User: The target is a SnoaL-like domain-containing protein from Actinomycetota.

Target sequence: MKFDKTDEFAADWKSMPIDHRRIFRSLMPVFNAACAAYISDSGRQWPASLRVKPMINTNGLWEMTWSFSGPDGRATFEFVQIDGETAVRWRRIGRHGIYQNP

Starting nanobody, with both chains numbered sequentially: QVQLVESGGGLVQPGGSLRLSCAASGFPLHLLYYGWFRQDPGKEREFVAALHPGGGNAAYADSVKGRFTISRDNAKNTLYLQMNNPKPEDTAVYYCARISYLSSDGSGVKVDYWGQGTQVTVSS

This is the structural model for those sequences.
Amino acid sequence: MKFDKTDEFAADWKSMPIDHRRIFRSLMPVFNAACAAYISDSGRQWPASLRVKPMINTNGLWEMTWSFSGPDGRATFEFVQIDGETAVRWRRIGRHGIYQNP
Amino acid sequence: QVQLVESGGGLVQPGGSLRLSCAASGFPLHLLYYGWFRQDPGKEREFVAALHPGGGNAAYADSVKGRFTISRDNAKNTLYLQMNNPKPEDTAVYYCARISYLSSDGSGVKVDYWGQGTQVTVSS
């Protein structure tokens, strides 16, 4: 599945602690598989540990939240078209403050 | 590219029923907000109903609650508006729309893409 990212996400990423970056990367195989399944079949459920849901009062944005043995992390994303295929554009990553400009 | 094509409009008697369809292409309906608006001649377009992405929670304008039902068929990528017990004041051009913003109370709405519309006329 293809993905893209905003400049804000890239900046957010650079400001994150290294252990938060490692945790997010470790989630990507599970997220990518679940996301591809959900795009194809609206009846497929997201893994409960990723807490993926649409965001209310936004321009069709979605959020993912995770909490392992470290601090809570969160990311916002949207569905886009890349080369005629549905893909994910990551918008923000970090802590609760990203919701001010998701 | 996103395209929205409405169909199913026509003449209906008060107390009858009519189902509008919106065939969407370019994007799966369950990933974004989609909804219905309507417009009388010389007036601004009015929100009728919308489906939330994901689980498909619905929002309705007060004027249609209990009478109209919005739904979708994800396999056909088609949005529906079931119009039960229509009244003469429901006469309008009905538009399918991809909504870029919807507030939790439905009072704030912004639209990315409009369909071309389908006429519904409720006879007096």
């Amino acid at each position: 599945m293809k993905f893209d990212k905003t400049d804000e996400f890239a900046a957010d990423w650079k400001s994150m602690p290294i252990d938060h970056r490692r945790i997010f990367r470790s989630l990507m195989p599970v997220f990518n598989a679940a996301c591809a399944a959900y795009i194809s079949d609206s009846g497929r459920q997201w893994p409960a540990s990723l807490r993926v849901k649409p965001m209310i009062n936004t321009n069709g944005l979605w959020e993912m939240t995770w909490s392992f043995s470290g601090p809570d992390g969160r990311a916002t994303f949207e569905f886009v078209q890349i080369d005629g295929e549905t893909a994910v554009r990551w918008r923000r990553i970090g802590r609760h403050g990203i919701y001010q400009n998701p | 590219q996103v395209q929205l094509v409405e169909s199913g409009g026509g003449l209906v008697q008060p107390g009858g029923s009519l189902r509008l369809s919106c065939a969407a292409s370019g994007f799966p309906l369950h990933l974004l907000y989609y909804g219905w608006f309507r417009q009388d001649p010389g007036k601004e377009r009015e929100f009728v109903a919308a489906l939330h992405p994901g689980g498909g929670n619905a929002a309705y304008a007060d004027s249609v609650k209990g009478r109209f039902t919005i739904s979708r068929d994800n396999a056909k990528n088609t949005l529906y508006l079931q119009m039960n017990n229509p009244k003469p004041e429901d006469t309008a051009v009905y538009y399918c729309a991809r909504i870029s913003y919807l507030s939790s109370d439905g009072s704030g709405v912004k639209v990315d893409y409009w369909g071309q519309g389908t006429q519904v006329t409720v006879s007096s």

Reply: All structures and binding outcomes here are computed predictions, not measurements.

User: Which binds more strongly, the starting binder or its variant with Phe27→Ser, Leu32→Lys, Ser100→Asp and Tyr101→Trp?

Reply: The starting binder, by far, in the predictions, so it remains the working design. Its Phe27, in CDR1, rests against target Phe79, Val80 and Gln81, a surface serine may be too small to cover. The variant cannot be placed reliably, so the cause is uncertain.

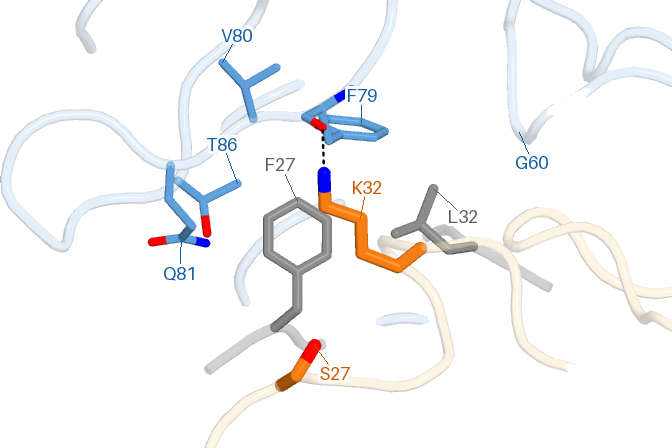
Phe27→Ser and Leu32→Lys near target Gly60 and Phe79, with old side chains gray, new ones orange and target residues blue. Each close-up shows one of several predicted models, with close polar atoms joined by dashes; the discussion ignores those that don't recur across predictions.

User: Does a variant with His30→Leu, Pro53→Ile and Tyr101→Asn hold on more tightly?

Reply: Seemingly not; its predicted grip loosens greatly. Binder His30 lies against target Tyr38 and Ser42 and hydrogen-bonds to the Tyr38 backbone, which leucine's side chain cannot do. With no dependable model of the variant, that is only one candidate explanation.

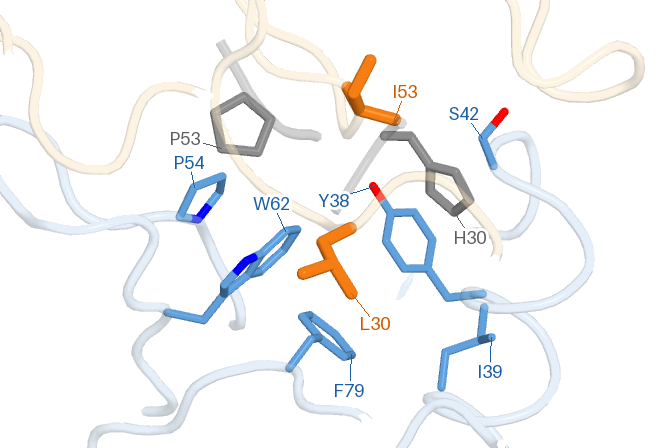
His30→Leu and Pro53→Ile, overlaid on the earlier pose, near target Tyr38, Ser42 and Pro54.

User: Which way does binding move with Pro28→Lys, His52→Arg and Pro53→Ala?

Reply: Downward, in the predictions. Binder His52 and Pro53, in CDR2, both lean on target Pro54. A long, charged arginine and a small alanine may suit that nonpolar ring less well, though the variant's placement is unresolved.

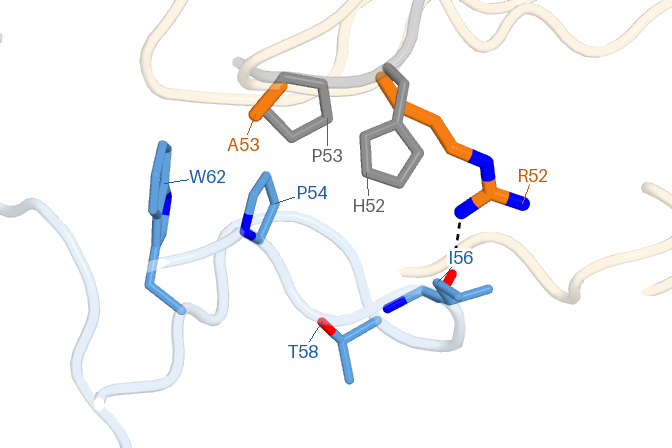
His52→Arg and Pro53→Ala near target Pro54 and Trp62.

User: Would ordering His30→Arg, Leu31→Phe, Ser100→Thr and Asp105→Asn give me a better binder?

Reply: No, a much worse one is predicted. Binder Leu31 nestles against target Tyr38 and Phe79, with its backbone hydrogen-bonded to Trp62. Phenylalanine might crowd those rings, but His30 is gone too, and no trustworthy pose emerges.

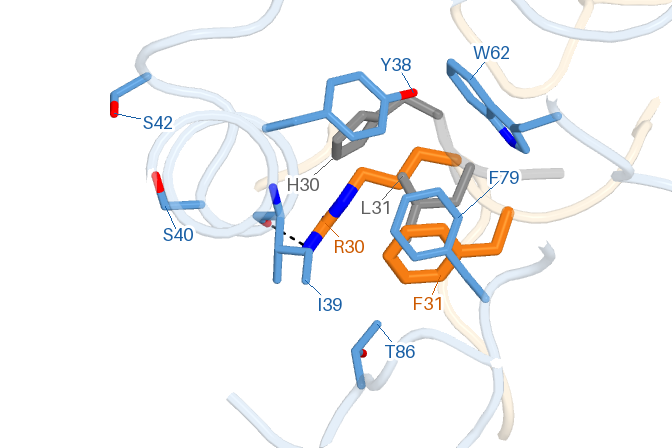
Leu31→Phe and His30→Arg near target Tyr38, Trp62 and Phe79.

User: Could Phe27→Pro, Leu31→Ile and Tyr33→Gly boost affinity?

Reply: No, they reduce predicted binding. Binder Ile31 keeps leucine's contacts, but Pro27 reaches only target Gln81, giving up Phe79 and Val80. The backbone bond from binder Gly26 to target Gln81 disappears, as does position 33's contact with target Gly60. CDR1 seems to cover too little surface.

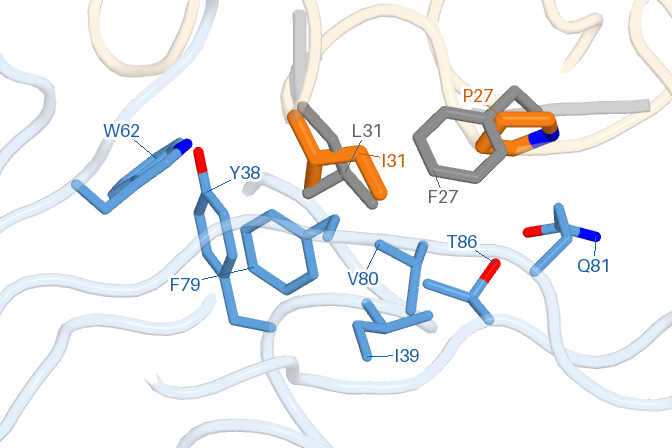
Leu31→Ile and Phe27→Pro near target Tyr38, Phe79 and Gln81.

User: True or false: His30→Arg, His52→Val and Ser100→Thr would cost some binding.

Reply: True, a large loss is predicted. The binder gives up the histidines that meet target Tyr38 and Pro54. Arginine can donate hydrogen bonds but may be too long to stand in for His30; the modelled complex is too uncertain to tell.

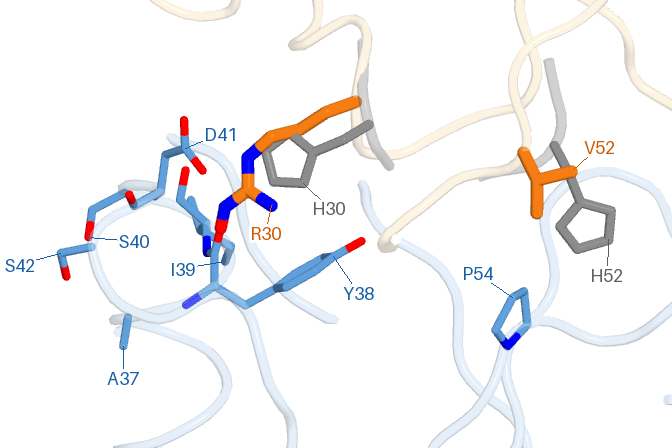
His30→Arg and His52→Val near target Tyr38, Ser42 and Pro54.

User: How does His52→Tyr, Tyr101→Ile and Ser104→Arg rank against the working design?

Reply: The working design is predicted to bind more strongly. In its CDR3, Tyr101 lies along target Asn57 and Thr58, and the Ser104 backbone bonds to Asn57. Isoleucine may suit that polar loop poorly, but the variant has no clear placement.

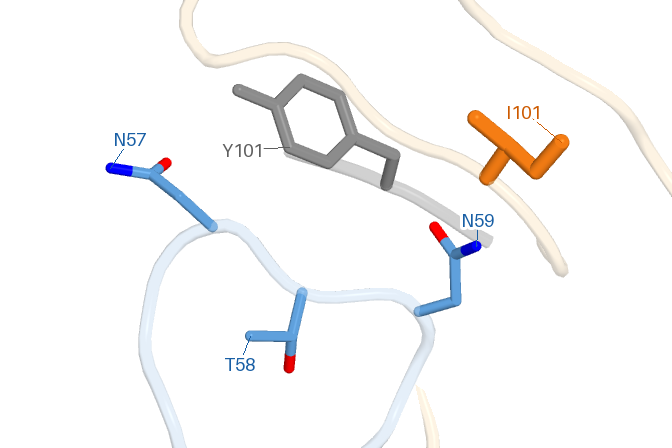
Tyr101→Ile near target Asn57, Thr58 and Asn59.

User: Is the hold any tighter with Gly26→Tyr, His30→Asn and Gly54→Asp?

Reply: Seemingly not; it is predicted to be far looser. Binder Gly26 bonds through its backbone to target Gln81, and binder Gly54 skims target Tyr38, Pro54 and Trp62. Added side chains could strain either spot, and asparagine lacks His30's ring. No reliable structure separates these possibilities.

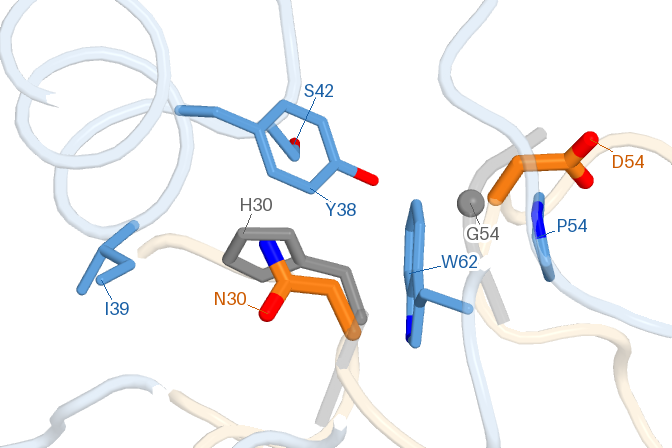
His30→Asn and Gly54→Asp, overlaid on the earlier pose, near target Tyr38, Pro54 and Trp62.

User: In which direction do His30→Arg, Tyr33→Asp and Ser104→Asp shift binding?

Reply: Sharply downward, as computed. Besides losing His30, the binder puts negative charges where it met the uncharged target residues Gly60 and Asn57. Burying them could be costly, although the variant's pose is undetermined.

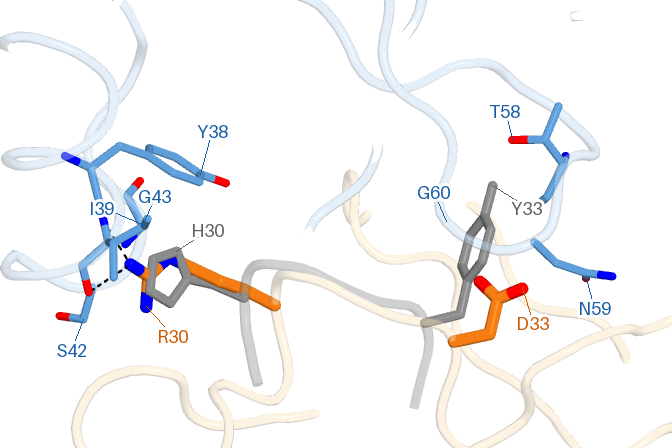
His30→Arg and Tyr33→Asp near target Tyr38 and Gly60.

User: Would I get a better binder by ordering Tyr33→Asn, Ile99→Gln, Ser103→Arg and Ser104→Gly?

Reply: Yes, a better one is predicted, and it becomes the working design. The binder shifts, and its backbone at 103 and 104 now bonds to target Arg91, whereas Ser104 bonded to Asn57. Binder Asn33 moves from target Gly60 to Asn59, which Gln99 also grazes.

Elsewhere, binder Leu31 gains target Ile39, Pro53 gains Gly60, and His52 bonds to the Thr58 backbone. A smaller residue at 33 and a flexible glycine may permit this seating, but no change is isolated.

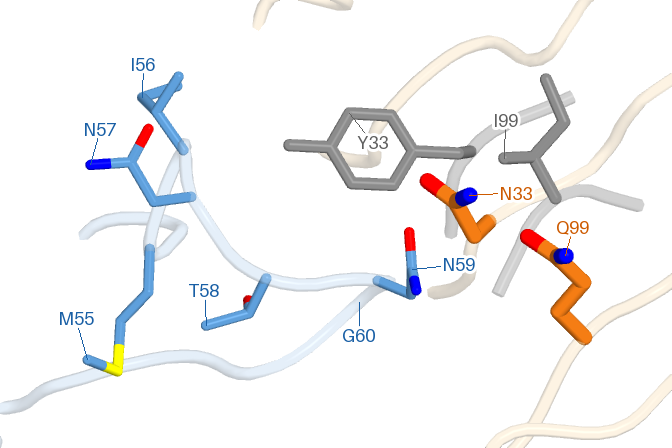
Tyr33→Asn and Ile99→Gln near target Thr58, Asn59 and Gly60.

User: Could Asn57→Gly, Ser100→Arg and Tyr113→Asn raise affinity?

Reply: No, they are expected to lower it. Binder Arg100 finds target Asn59, but Gly57 loses asparagine's contact with target Ile56, and the pose moves. Binder His52, Tyr101 and Val109 let go of target Thr58, Leu61 and Asn59, respectively. Those losses apparently outweigh the gains.

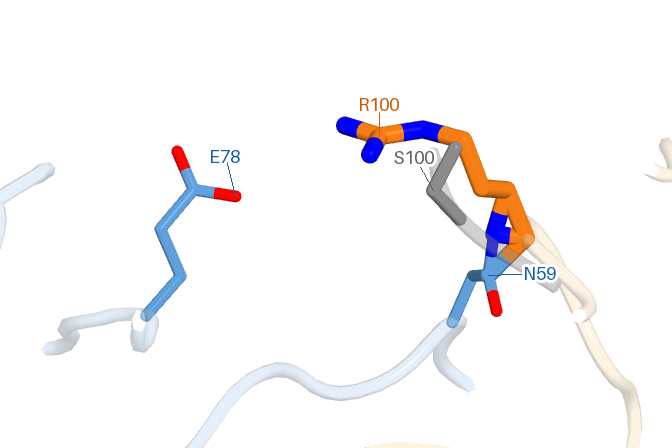
Ser100→Arg near target Asn59 and Glu78, with the old binder overlaid on the new pose.

User: True or false: Phe27→Leu, Leu31→Lys, Leu32→Ile and Asp105→Ser would sacrifice binding.

Reply: True, and heavily, according to the prediction. Lysine brings charge to binder Leu31's hydrophobic seat among target Tyr38, Ile39 and Phe79, while position 27 loses its ring. Both are plausible causes, with no settled pose to check them against.

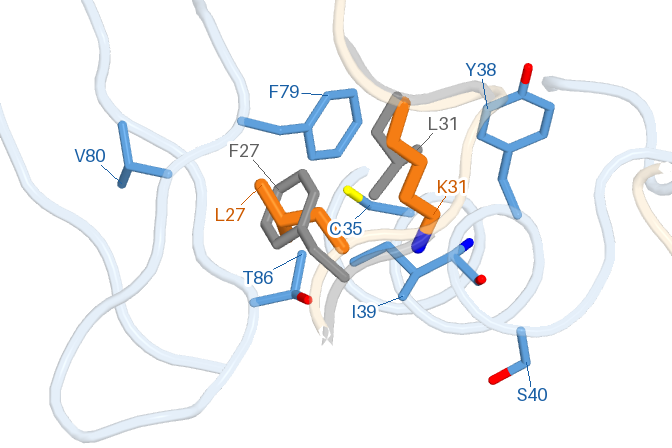
Leu31→Lys and Phe27→Leu, overlaid on the earlier pose, near target Tyr38, Ile39 and Phe79.

User: Which is stronger, the working design or a variant with Pro28→Met, Gly54→Ala, Asn57→Pro and Arg103→Tyr?

Reply: The working design, by a wide predicted margin. Alanine adds bulk beside target Trp62, proline could distort CDR2 near target Ile56, and binder position 103 supplies a backbone bond to target Arg91. The variant docks too uncertainly to assign blame.

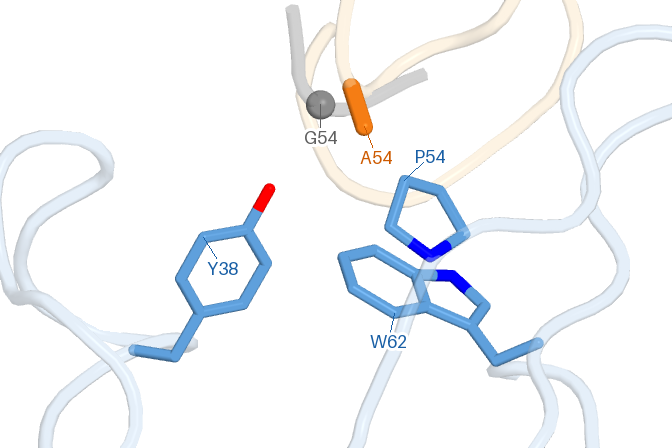
Gly54→Ala near target Tyr38, Pro54 and Trp62.

User: Do Pro28→Lys, Ser107→Arg and Tyr113→Asn tighten the hold?

Reply: Seemingly not; the predicted grip stays similar, so the working design stands. Binder Lys28, like proline, only brushes target Ile39. Arg107 picks up target Asn101, and position 113 has no lasting contact either way. These positions appear peripheral.

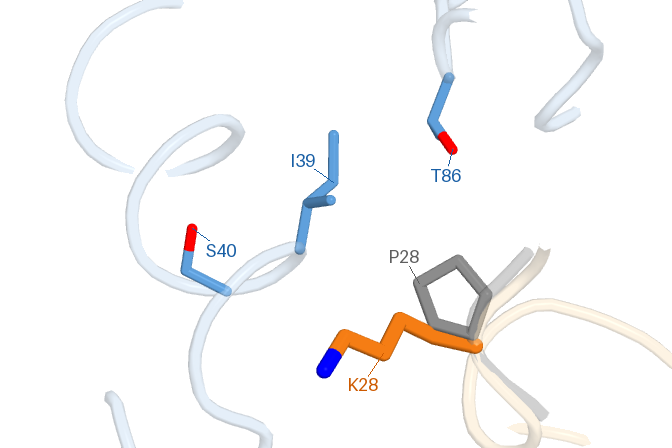
Pro28→Lys near target Ile39, Ser40 and Thr86.

User: Which way do Gly26→Arg, Leu31→Met and Leu32→Phe push binding?

Reply: Steeply downward, in the predictions. Methionine is hydrophobic but lacks leucine's branched shape, and the other changes enlarge CDR1 beside target Gln81, Gly60 and Phe79. Crowding is plausible, though no convincing complex is modelled.

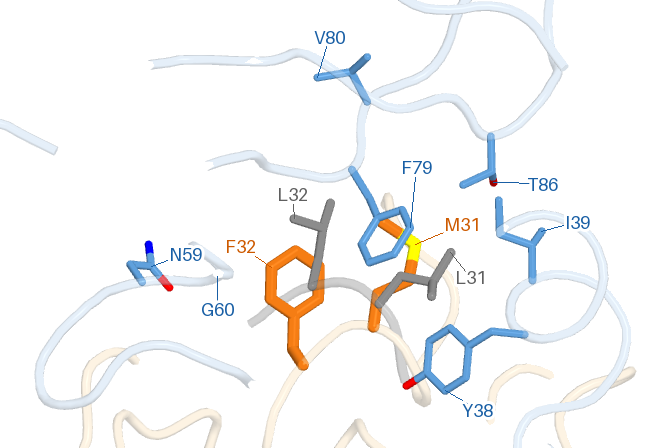
Leu31→Met and Leu32→Phe near target Tyr38, Gly60 and Phe79.

User: Would ordering Leu32→Met, His52→Ser and Pro53→Gly get me a better binder?

Reply: No, a worse one is expected. Binder Ser52 loses histidine's bond to the target Thr58 backbone, although binder Asn33 picks one up. Pro53 sat against target Pro54, Gly60 and Trp62, whereas glycine only grazes Pro54. The smaller side chains probably leave this patch underfilled.

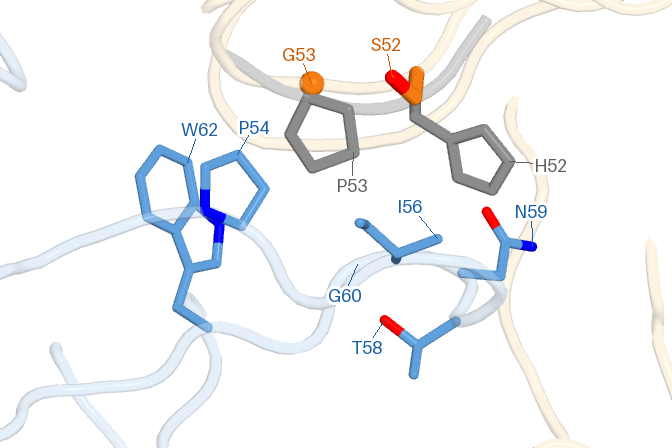
Pro53→Gly and His52→Ser near target Pro54, Thr58 and Trp62.

User: Might Pro28→Lys, Ser100→Arg and Ser107→Arg boost affinity?

Reply: Yes, they raise predicted binding, and this becomes the working design. Where serine had no steady contact, binder Arg100 forms a salt bridge with target Glu78 and bonds to the Phe79 backbone. Binder Arg103 also pairs with target Glu8.

The other two changes appeared in a variant that came out level, which points toward Arg100. Yet Arg100 also appeared in a weaker variant, alongside Asn57→Gly and Tyr113→Asn, so any benefit seems to depend on context.

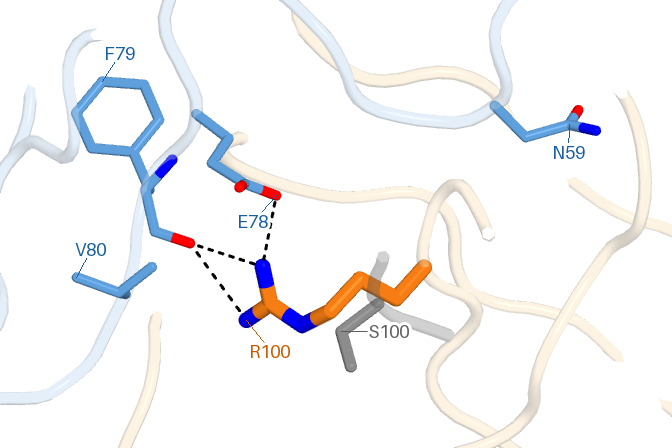
Ser100→Arg near target Glu78 and Phe79.

User: True or false: Leu32→Ala, Gly108→Thr and Tyr113→Asn would cost binding.

Reply: False; predicted binding improves, and all three enter the working design. Position 32 loses target Gly60, and none of the new residues touches the target steadily. Instead, binder Val2 meets target Gln81, Arg98 bonds to the Phe79 backbone, and Gln99 settles against Asn59.

Alanine may give its neighbors room, but the contacts do not clearly explain the gain. Binder Arg100 even loses its salt bridge to target Glu78, so that pairing looks dispensable.

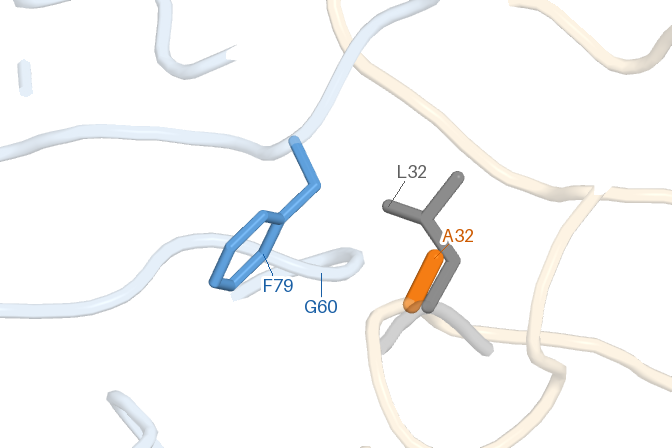
Leu32→Ala near target Gly60 and Phe79.

User: How does Phe27→Tyr, Lys28→Ile and Arg103→Ile compare with the working design?

Reply: The working design is predicted to bind far more strongly. Its Arg103 forms a salt bridge with target Asp4, bonds to Lys5 and Arg91, and lies against Arg89 despite their like charges. Isoleucine keeps none of this. Binder Tyr27 retains target Gln81 but loses Phe79 and Val80, perhaps because its hydroxyl fits poorly. The pose shifts, and either loss could contribute.

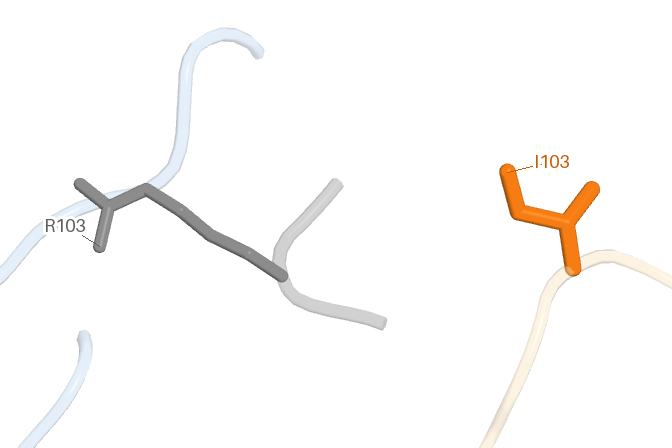
Arg103→Ile, with the old binder overlaid on the new pose and no target residue close enough to draw.

User: Which design is best overall, and what does this target want?

Reply: The working design completed by Leu32→Ala, Gly108→Thr and Tyr113→Asn is best, with a confidently modelled interface and predicted binding far above the start.

Its sequence: QVQLVESGGGLVQPGGSLRLSCAASGFKLHLANYGWFRQDPGKEREFVAALHPGGGNAAYADSVKGRFTISRDNAKNTLYLQMNNPKPEDTAVYYCARQRYLRGDGRTVKVDNWGQGTQVTVSS

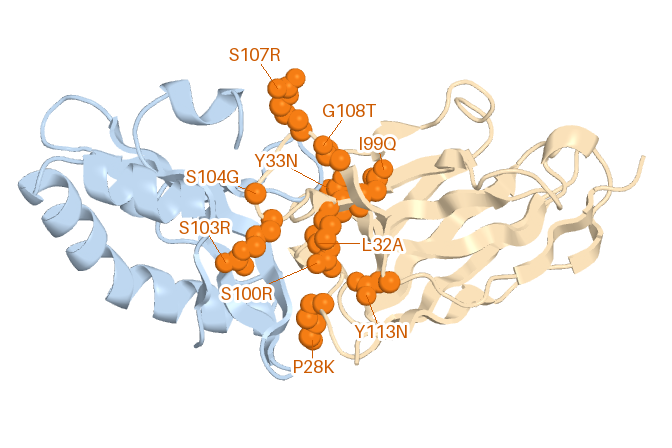
The final complex, with the target pale blue, the binder pale orange and side chains that differ from the start as orange spheres.

In CDR1, the predictions favor Gly26 beside target Gln81, Phe27 across Phe79 to Gln81, His30 bonding to the Tyr38 backbone, and a branched, hydrophobic Leu31 among Tyr38, Ile39 and Phe79. Small Ala32 and polar Asn33 accompany them. In CDR2, they favor His52 bonding to the target's Ile56 and Thr58 backbone, and Pro53 against Pro54, Gly60 and Trp62. Framework Asn74 adds a bond to target Ser42.

In CDR3, they favor Tyr101, whose ring and hydrogen bonding suit target Thr58, Asn59 and Leu61, and a long, positive Arg103 reaching target Asp4, with nearby binder backbone bonded to target Arg91 and Asn101.

Binder positions 28, 107 and 113 look tolerant. The predictions argue against replacing Phe27 or His30, putting bulk or charge at 31, enlarging Gly26 or Gly54, or trimming His52 and Pro53. Since every variant combines changes, these preferences are inferences.